# Fitting a nanobody to Devosia pyridoxine/pyridoxamine 5'-phosphate oxidase

The binder, a 125-residue nanobody, covers an exposed strand, nearby loops and a helical face of pyridoxine/pyridoxamine 5'-phosphate oxidase from Devosia. This surface offers backbone groups for hydrogen bonding, nonpolar side chains for packing and charges of both signs.

Target sequence, possibly one domain of the protein: MGTRNFKKPVFLSLKQSGVASYRVDNAADALDYLKRFWSSPRTIEYRRAYAICLSALDNLGSAESARAYLIAAAERAGVLYRLHDRLGPRRSRTDARA

Starting nanobody: QVQLVESGGGVVQTGDSLMLSCTVSGHTFSTRSAGWFRQTPRKQREFVAAIGWSGSPTIYGNSVKGRFTVSRDNAKNMVYLRMNSLKPEDTAVYFCAVTGRRGEIKFGEKDYGYWGQGTQVTVSS

Modelled complex:
């Protein structure tokens, strides 16, 4: 039972590292991040993203919808990176790392 | 016991792409996470990328995300690093590594118990 990959990956901050990002290619990756690496408050946006990703994993919802809801939650929490036309996350950078 | 051998390094120009390969022998590679690190003469070893034992998830250092892709082929005991849009700052010795313990993906140097000898990548202007 596979989940289709997103058309474009999503990169999310790993706050415990400060220098690394988690690449999310599909709803399964998204749920893994939301379960194990999410350190922000679990807001309504988080809960929506979780539910939609779960639906996509079970083939009851669209992968692109899961991606969109994940992005909304990540952007609100300040952990979203966007490639090619955006800077890094708004916060959560460790500037003391060598 | 466990041996890792990197290949594919060389001299390239800014903007070029390069693929590094790593052959892992001597134990059950398919149950361990793998990664790539790099080192320049004046700096400590820097995390580049890591991949879970099943091929996911993938994790990237912030300086390379979007440009580098790590992948693996468990049937061939291989780990790969495709490097696109190379910059002079990517010049380093690149090391392949495998975690000392089976299980989850890691990004800390201390979590990697097995290391290759490294392959040089030089990116000129």
């Amino acid at each position: 039972m596979g989940t289709r990959n997103f058309k474009k990956p999503v990169f999310l901050s790993l706050k415990q590292s400060g220098v690394a990002s988690y690449r999310v290619d599909n709803a399964a990756d998204a749920l893994d991040y939301l379960k194990r690496f999410w350190s922000s408050p679990r807001t309504i946006e988080y809960r929506r993203a979780y539910a939609i990703c779960l639906s996509a994993l079970d083939n009851l919802g669209s992968a692109e919808s899961a991606r969109a809801y994940l992005i909304a939650a990540a952007e609100r929490a300040g952990v979203l990176y966007r490639l090619h036309d955006r800077l890094g996350p708004r916060r959560s950078r460790t500037d003391a790392r060598a | 016991q466990v041996q890792l051998v990197e290949s594919g390094g060389g001299v390239v120009q800014t903007g070029d792409s390069l693929m590094l390969s790593c052959t892992v022998s001597g134990h059950t590679f398919s149950t361990r996470s793998a990664g790539w690190f790099r080192q320049t003469p004046r700096k400590q070893r820097e995390f580049v990328a890591a991949i879970g034992w099943s091929g996911s998830p993938t994790i990237y250092g912030n300086s390379v995300k979007g440009r580098f892709t790590v992948s693996r082929d468990n049937a061939k005991n291989m780990v790969y690093l495709r490097m696109n849009s190379l910059k002079p700052e990517d010049t380093a010795v690149y090391f392949c590594a495998v975690t000392g313990r089976r299980g989850e993906i890691k990004f800390g140097e201390k979590d990697y118990g097995y290391w290759g000898q490294g392959t040089q990548v030089t990116v000129s202007s």

Numbering is sequential along each chain and follows no antibody scheme. All structures and binding effects here are model predictions, not experimental findings.

At the start, binder T58, Y60 and N62 form backbone hydrogen bonds with target R23, S21 and V19, respectively. In the binder's CDR2 loop, P57 rests against target Y22, and I59 against target L14 and Y22. In its CDR3 loop, E104 forms a salt bridge with target R36, while F107 covers target L14, Q16 and S17.

Each mutant is made from, and compared with, the baseline: the best design so far.

## Mutant 1

Problem: How does I59V/E104Q/F107E bind compared with the starting baseline?

Solution: It is predicted to bind far more weakly. The replacements shrink a side chain touching target L14 and Y22, neutralize the partner of target R36 and put a charge near L14. No reliable pose emerges, and any of these changes could be responsible.

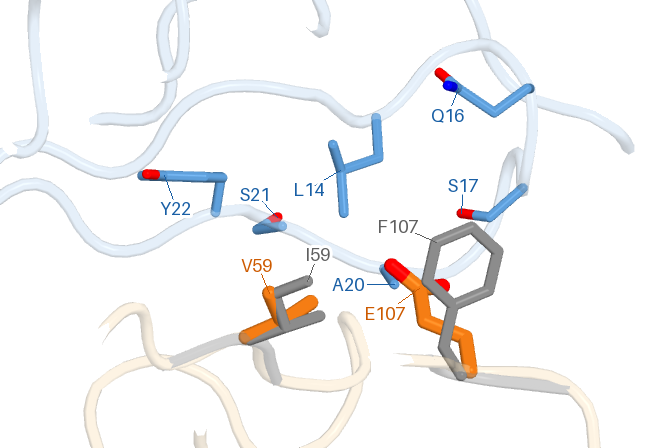
F107E and I59V are overlaid on the earlier pose near target L14, Q16, S17 and Y22, with old side chains gray, new ones orange and target residues blue. These views use one predicted model apiece and draw its polar contacts as dashes; the text follows the consensus of the predictions, so the two can differ.

## Mutant 2

Problem: Is P57V/I59V/F107L better than the baseline, worse or the same?

Solution: Far worse, by prediction. All three positions stay nonpolar, yet the binder has no dependable placement. Hydrophobicity alone appears insufficient around target L14 and Y22, where the original residues sit.

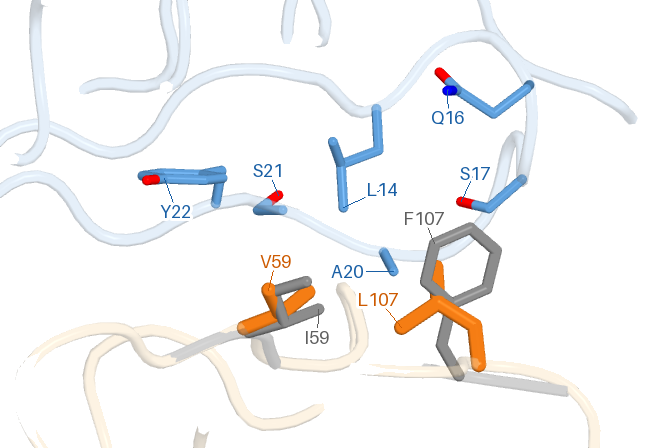
F107L and I59V are overlaid on the earlier pose beside target L14, Q16, S17 and Y22.

## Mutant 3

Problem: Is P57L a help, a hindrance or neither for binding?

Solution: A large predicted hindrance. Binder P57 lies against target Y22, and this replacement alone leaves the pose uncertain. Proline's compact ring restricts the backbone, so leucine may loosen CDR2 or fit poorly against the tyrosine.

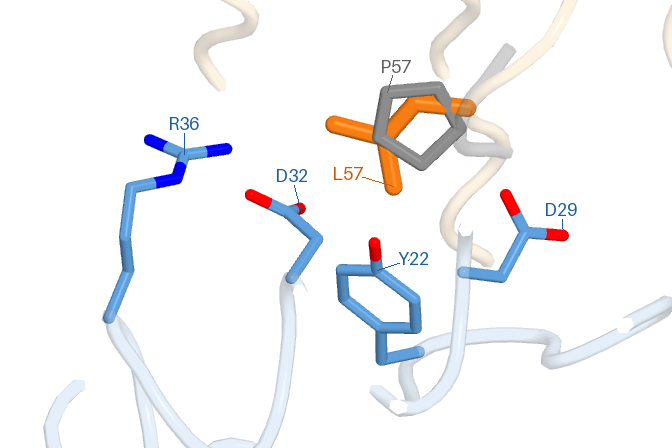
P57L is overlaid on the earlier pose with target Y22, D29, D32 and R36.

## Mutant 4

Problem: How does binding with P57T compare with the baseline?

Solution: Modelled binding is far weaker, with no trustworthy pose. Threonine is smaller than leucine, so excess bulk beside target Y22 is unlikely to explain both results. Losing the proline ring is the more plausible common cause.

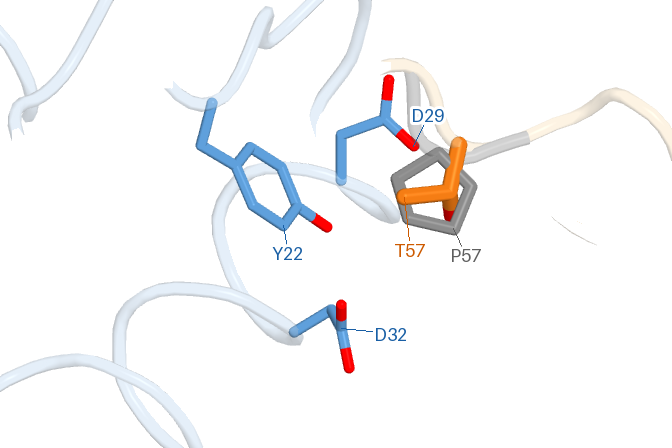
P57T is overlaid on the earlier pose with target Y22, D29 and D32.

## Mutant 5

Problem: Does T99Q/E104T/Y112F make binding better, worse or no different?

Solution: Far worse in the prediction, which leaves the pose unresolved. Threonine at binder position 104 cannot keep the salt bridge to target R36. Binder T99 and Y112 have no consistent target contact, but replacing them could alter the shape of CDR3.

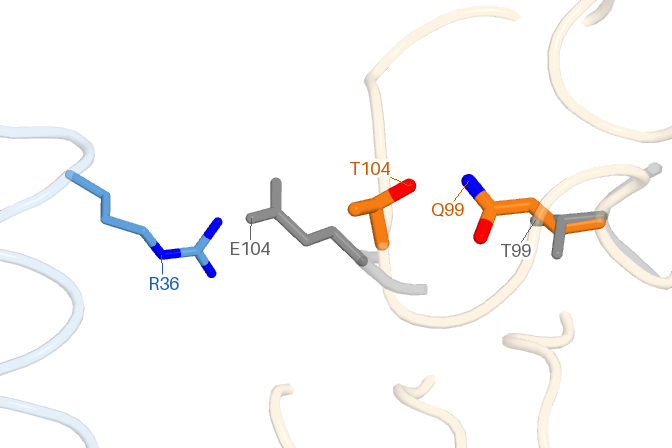
E104T and T99Q are overlaid on the earlier pose with target R36.

## Mutant 6

Problem: What is the verdict on S56A/P57D/F107G: help, hindrance or neither?

Solution: A major hindrance to computed binding. Binder S56 only grazes target D29, whereas P57 meets target Y22 and F107 covers the target's L14 loop. Both rings disappear and no reliable pose remains, although the proline loss alone might suffice.

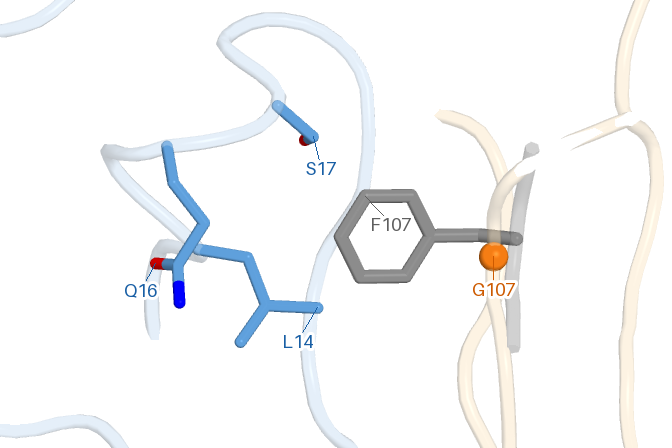
F107G is overlaid on the earlier pose beside target L14, Q16 and S17.

## Mutant 7

Problem: How well does I59Y/E104Q/F107K bind relative to the baseline?

Solution: Far more weakly, the model predicts. A bulkier ring and a positive charge replace the nonpolar partners of target L14, while target R36 loses its acidic partner. The pose is uncertain, and the effects cannot be separated.

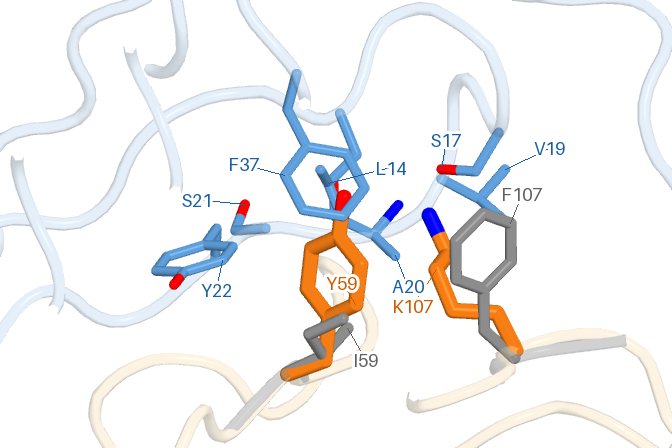
I59Y and F107K are overlaid on the earlier pose with target L14, S17, Y22 and F37.

## Mutant 8

Problem: Is S56Y better, worse or the same for binding?

Solution: Predicted binding is far worse. The binder's small serine only brushes target D29, yet with tyrosine there is no convincing placement. A large ring may be awkward here, though the original contact does little to explain so big a loss.

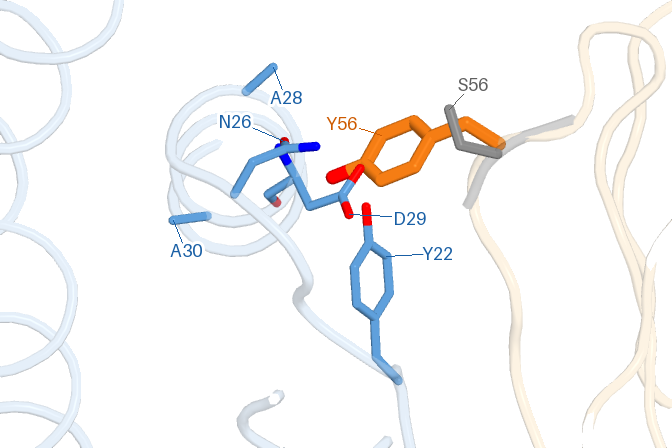
S56Y is overlaid on the earlier pose near target Y22, N26, A28 and D29.

## Mutant 9

Problem: Does T58D help binding, hinder it or do neither?

Solution: It is expected to hinder binding greatly. Binder T58 bonds to target R23 through the backbone, which aspartate could also do, yet the pose becomes unreliable. Repulsion from nearby target D25 is one possible reason.

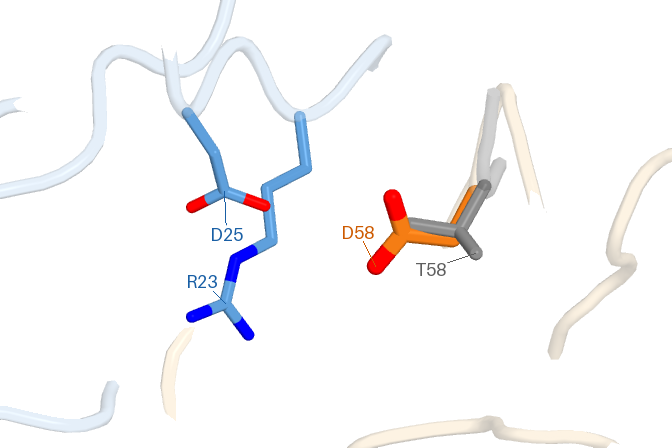
T58D is shown with target R23 and D25.

## Mutant 10

Problem: How does T58N/E104D/F107V bind compared with the baseline?

Solution: It is predicted to bind more tightly, and all three replacements enter the baseline. Binder N58 keeps the backbone bond to target R23, and the shorter D104 keeps the salt bridge to target R36. Binder V107 only skims target L14, so the phenylalanine's broader contact is dispensable in this combination. These contacts do not explain the gain, and no single replacement can take credit.

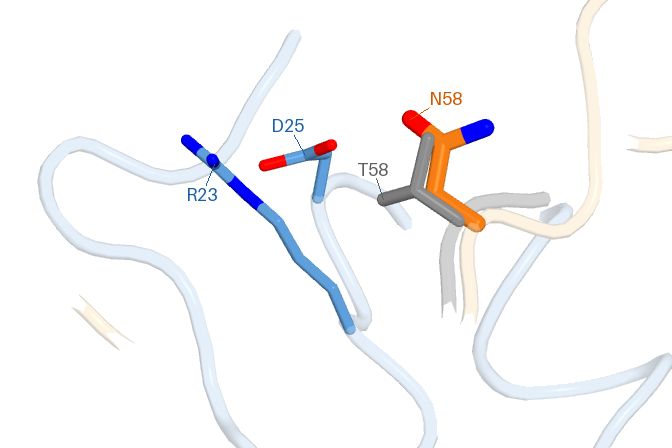
T58N is shown with target R23 and D25.

## Mutant 11

Problem: Is P57I/N58Q/D104E better than the new baseline, worse or the same?

Solution: Far worse, as modelled, with no settled pose. Glutamate at binder position 104 already reaches target R36 in the starting design, and glutamine could keep the backbone bond to target R23. Losing the proline against target Y22 is therefore the leading suspect.

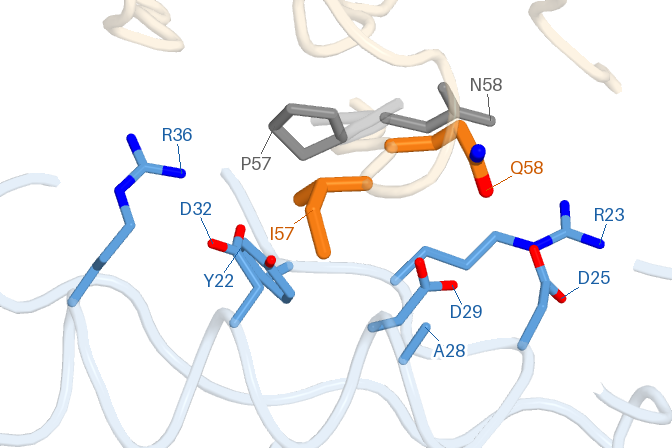
P57I and N58Q are shown with target Y22, R23, D25 and D29.

## Mutant 12

Problem: Is N58K a help, a hindrance or neither?

Solution: A help to predicted binding, so K58 joins D104 and V107 in the baseline. The backbone bond to target R23 persists, and no new contact appears. Lysine's positive charge may suit nearby target D25, an inference that also fits the poor result with aspartate.

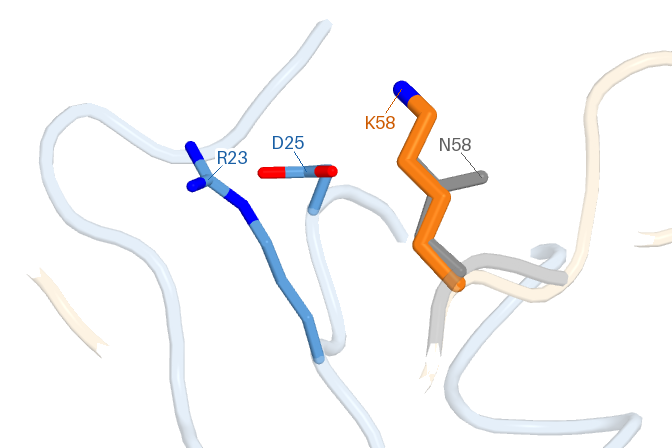
N58K is shown with target R23 and D25.

## Mutant 13

Problem: How does binding with P57Y/I59P/D104N compare with this baseline?

Solution: Computed binding is far weaker, and the placement is uncertain. Both binder residues contacting target Y22 change, and asparagine removes the charge facing target R36. Proline at binder position 59 may also distort the segment paired with the target's strand.

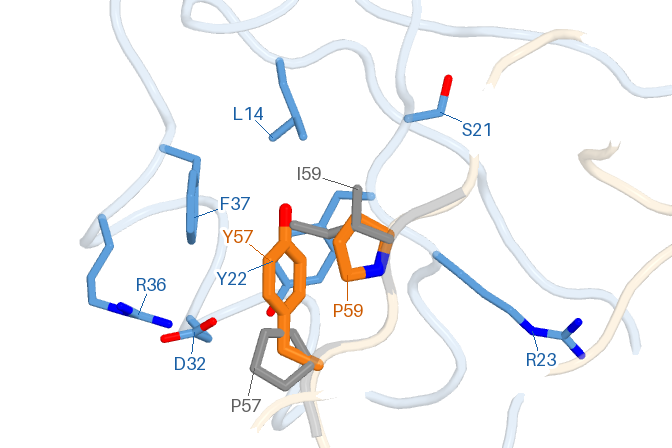
P57Y and I59P are overlaid on the earlier pose near target L14, S21, Y22 and R23.

## Mutant 14

Problem: Does S56A/I59Q/D104S leave binding better, worse or unchanged?

Solution: Far worse, by prediction. Binder P57 remains, yet no dependable pose emerges. A polar amide facing target L14 and Y22, or the lost salt bridge to target R36, probably matters more than the small change beside target D29.

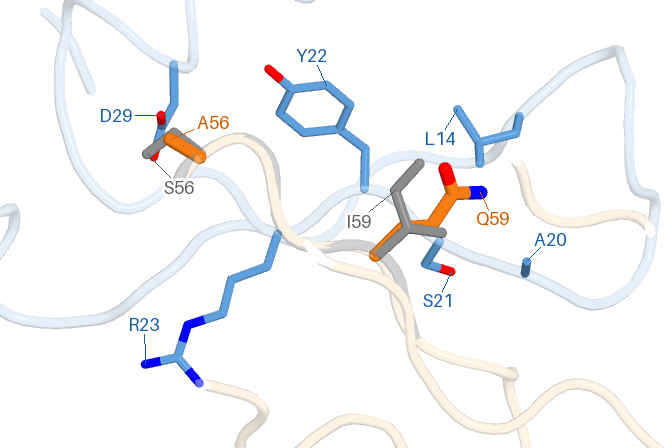
I59Q and S56A are overlaid on the earlier pose with target L14, Y22 and D29.

## Mutant 15

Problem: What is the verdict on I59L/D104Y/I105D: help, hindrance or neither?

Solution: A large predicted hindrance. Binder L59 still meets target L14 and Y22, and D105 lies against target F37, which I105 only grazes. Binder Y104, however, loses the salt bridge to target R36 and finds no lasting contact. That loss and the cost of placing a carboxylate against a nonpolar ring are both plausible causes.

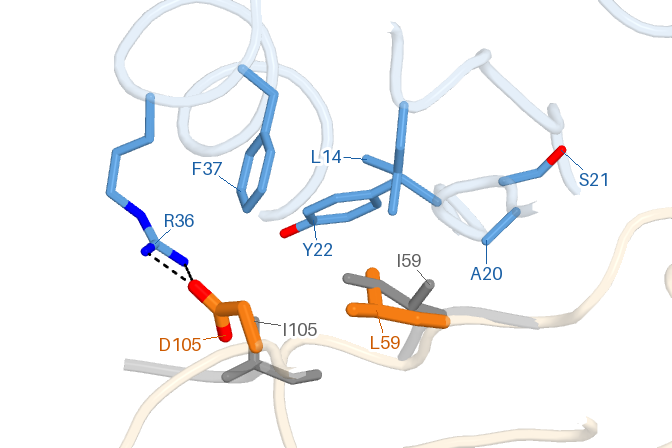
I59L and I105D are shown with target L14, Y22, R36 and F37.

## Mutant 16

Problem: How well does P57Y/K58R/I105L bind relative to the baseline?

Solution: Far more weakly, according to the model. The binder shifts, and the replaced positions lose their respective contacts with target Y22, R23 and F37 without gaining stable new ones. Because the proline changes too, this says little about arginine itself.

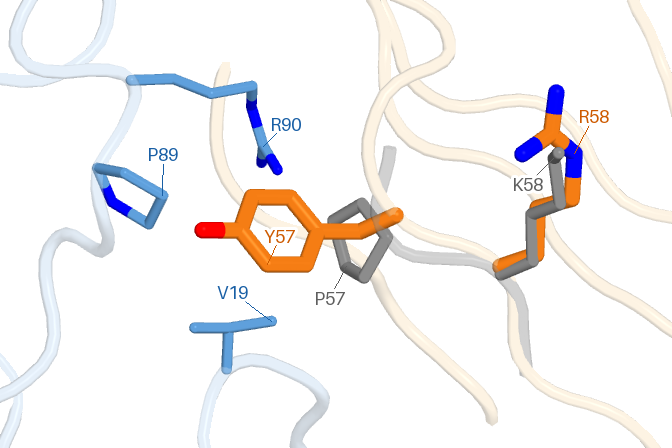
K58R and P57Y are shown with target V19, P89 and R90, with the old binder overlaid on the new pose.

## Mutant 17

Problem: Is P57V/K58R/I59L better than the baseline, worse or the same?

Solution: Predicted binding is far worse. The mutant keeps a positive charge at position 58 and nonpolar partners for target L14 and Y22, yet its pose is unreliable. This again fits a specific need for binder P57.

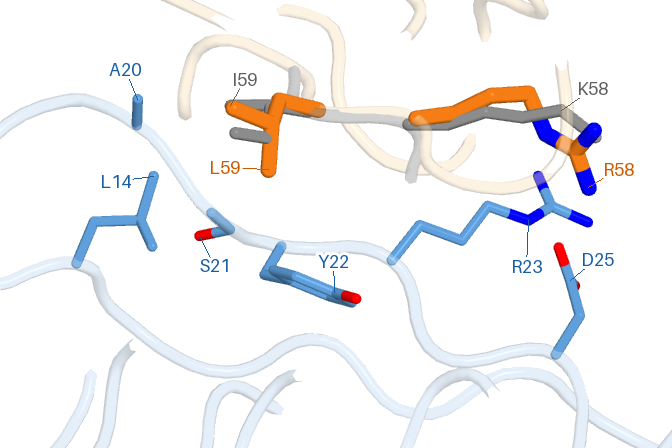
I59L and K58R are overlaid on the earlier pose near target L14, Y22, R23 and D25.

## Mutant 18

Problem: Does P57L/K58D/I59L help binding, hinder it or do neither?

Solution: It greatly hinders modelled binding, leaving no credible placement along target Y22 and R23. Leucine at binder position 57 and aspartate at 58 are each damaging alone in the starting design, so both probably contribute. The share due to I59L is unknown.

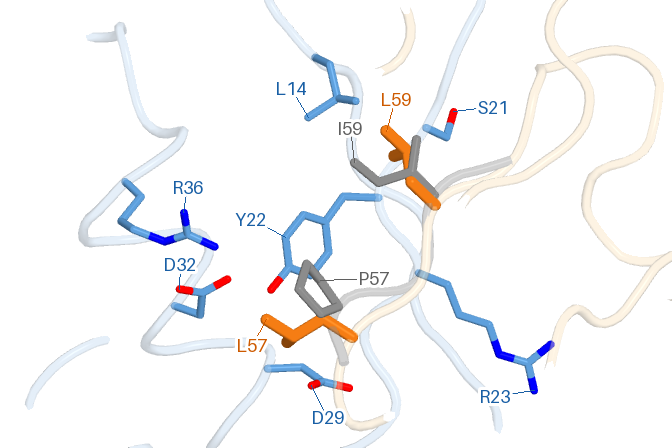
P57L and I59L are overlaid on the earlier pose near target L14, Y22 and R23.

## Mutant 19

Problem: How does S56Y bind when made from the current baseline?

Solution: It is predicted to bind more weakly. Tyrosine, like serine, only brushes target D29, while binder N62 gains a hydrogen bond to the backbone of target G18. These contacts do not explain the decline, but they show that an added bond need not improve a design.

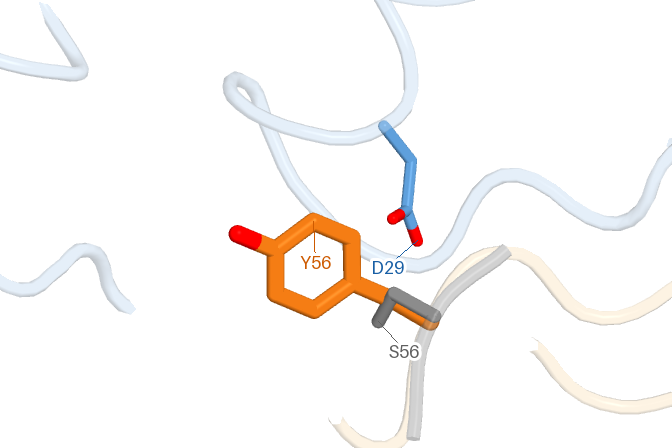
S56Y is shown with target D29.

## What the target wants

The best design is mutant 12, which carries T58K/E104D/F107V relative to the start. Its predicted binding is far better than the starting nanobody's, with moderate confidence in the modelled interface.

Final nanobody: QVQLVESGGGVVQTGDSLMLSCTVSGHTFSTRSAGWFRQTPRKQREFVAAIGWSGSPKIYGNSVKGRFTVSRDNAKNMVYLRMNSLKPEDTAVYFCAVTGRRGDIKVGEKDYGYWGQGTQVTVSS

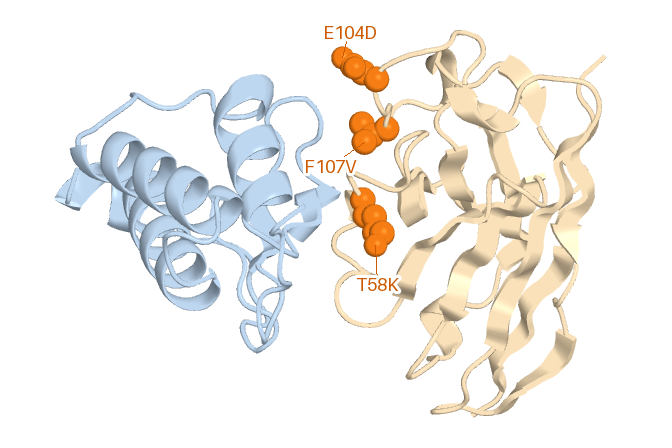
The final complex shows the target in pale blue and the binder in pale orange, with the T58K/E104D/F107V side chains as orange spheres.

The predictions favor a binder whose backbone at positions 58, 60 and 62 pairs with target R23, S21 and V19. The binder's framework supports this arrangement: F47 meets target A20, N62 hydrogen-bonds to target S21 and Y81, and K65 lies against target F11 and Y81. Alternatives at these framework positions are untested.

In CDR2, the predictions favor a small serine at 56, proline at 57 against target Y22, lysine at 58, and nonpolar isoleucine at 59 against target L14 and Y22. In CDR3, they favor an acid at 104 facing target R36 and accept a smaller nonpolar residue at 107. Single replacements support the preferences at 56, 57 and 58, while those at 59, 104 and 107 rest on combined changes and are less certain.

The predictions argue against replacing binder P57 or placing tyrosine at 56 or aspartate at 58. More tentatively, they disfavor reshaping position 59 or removing the negative charge at 104.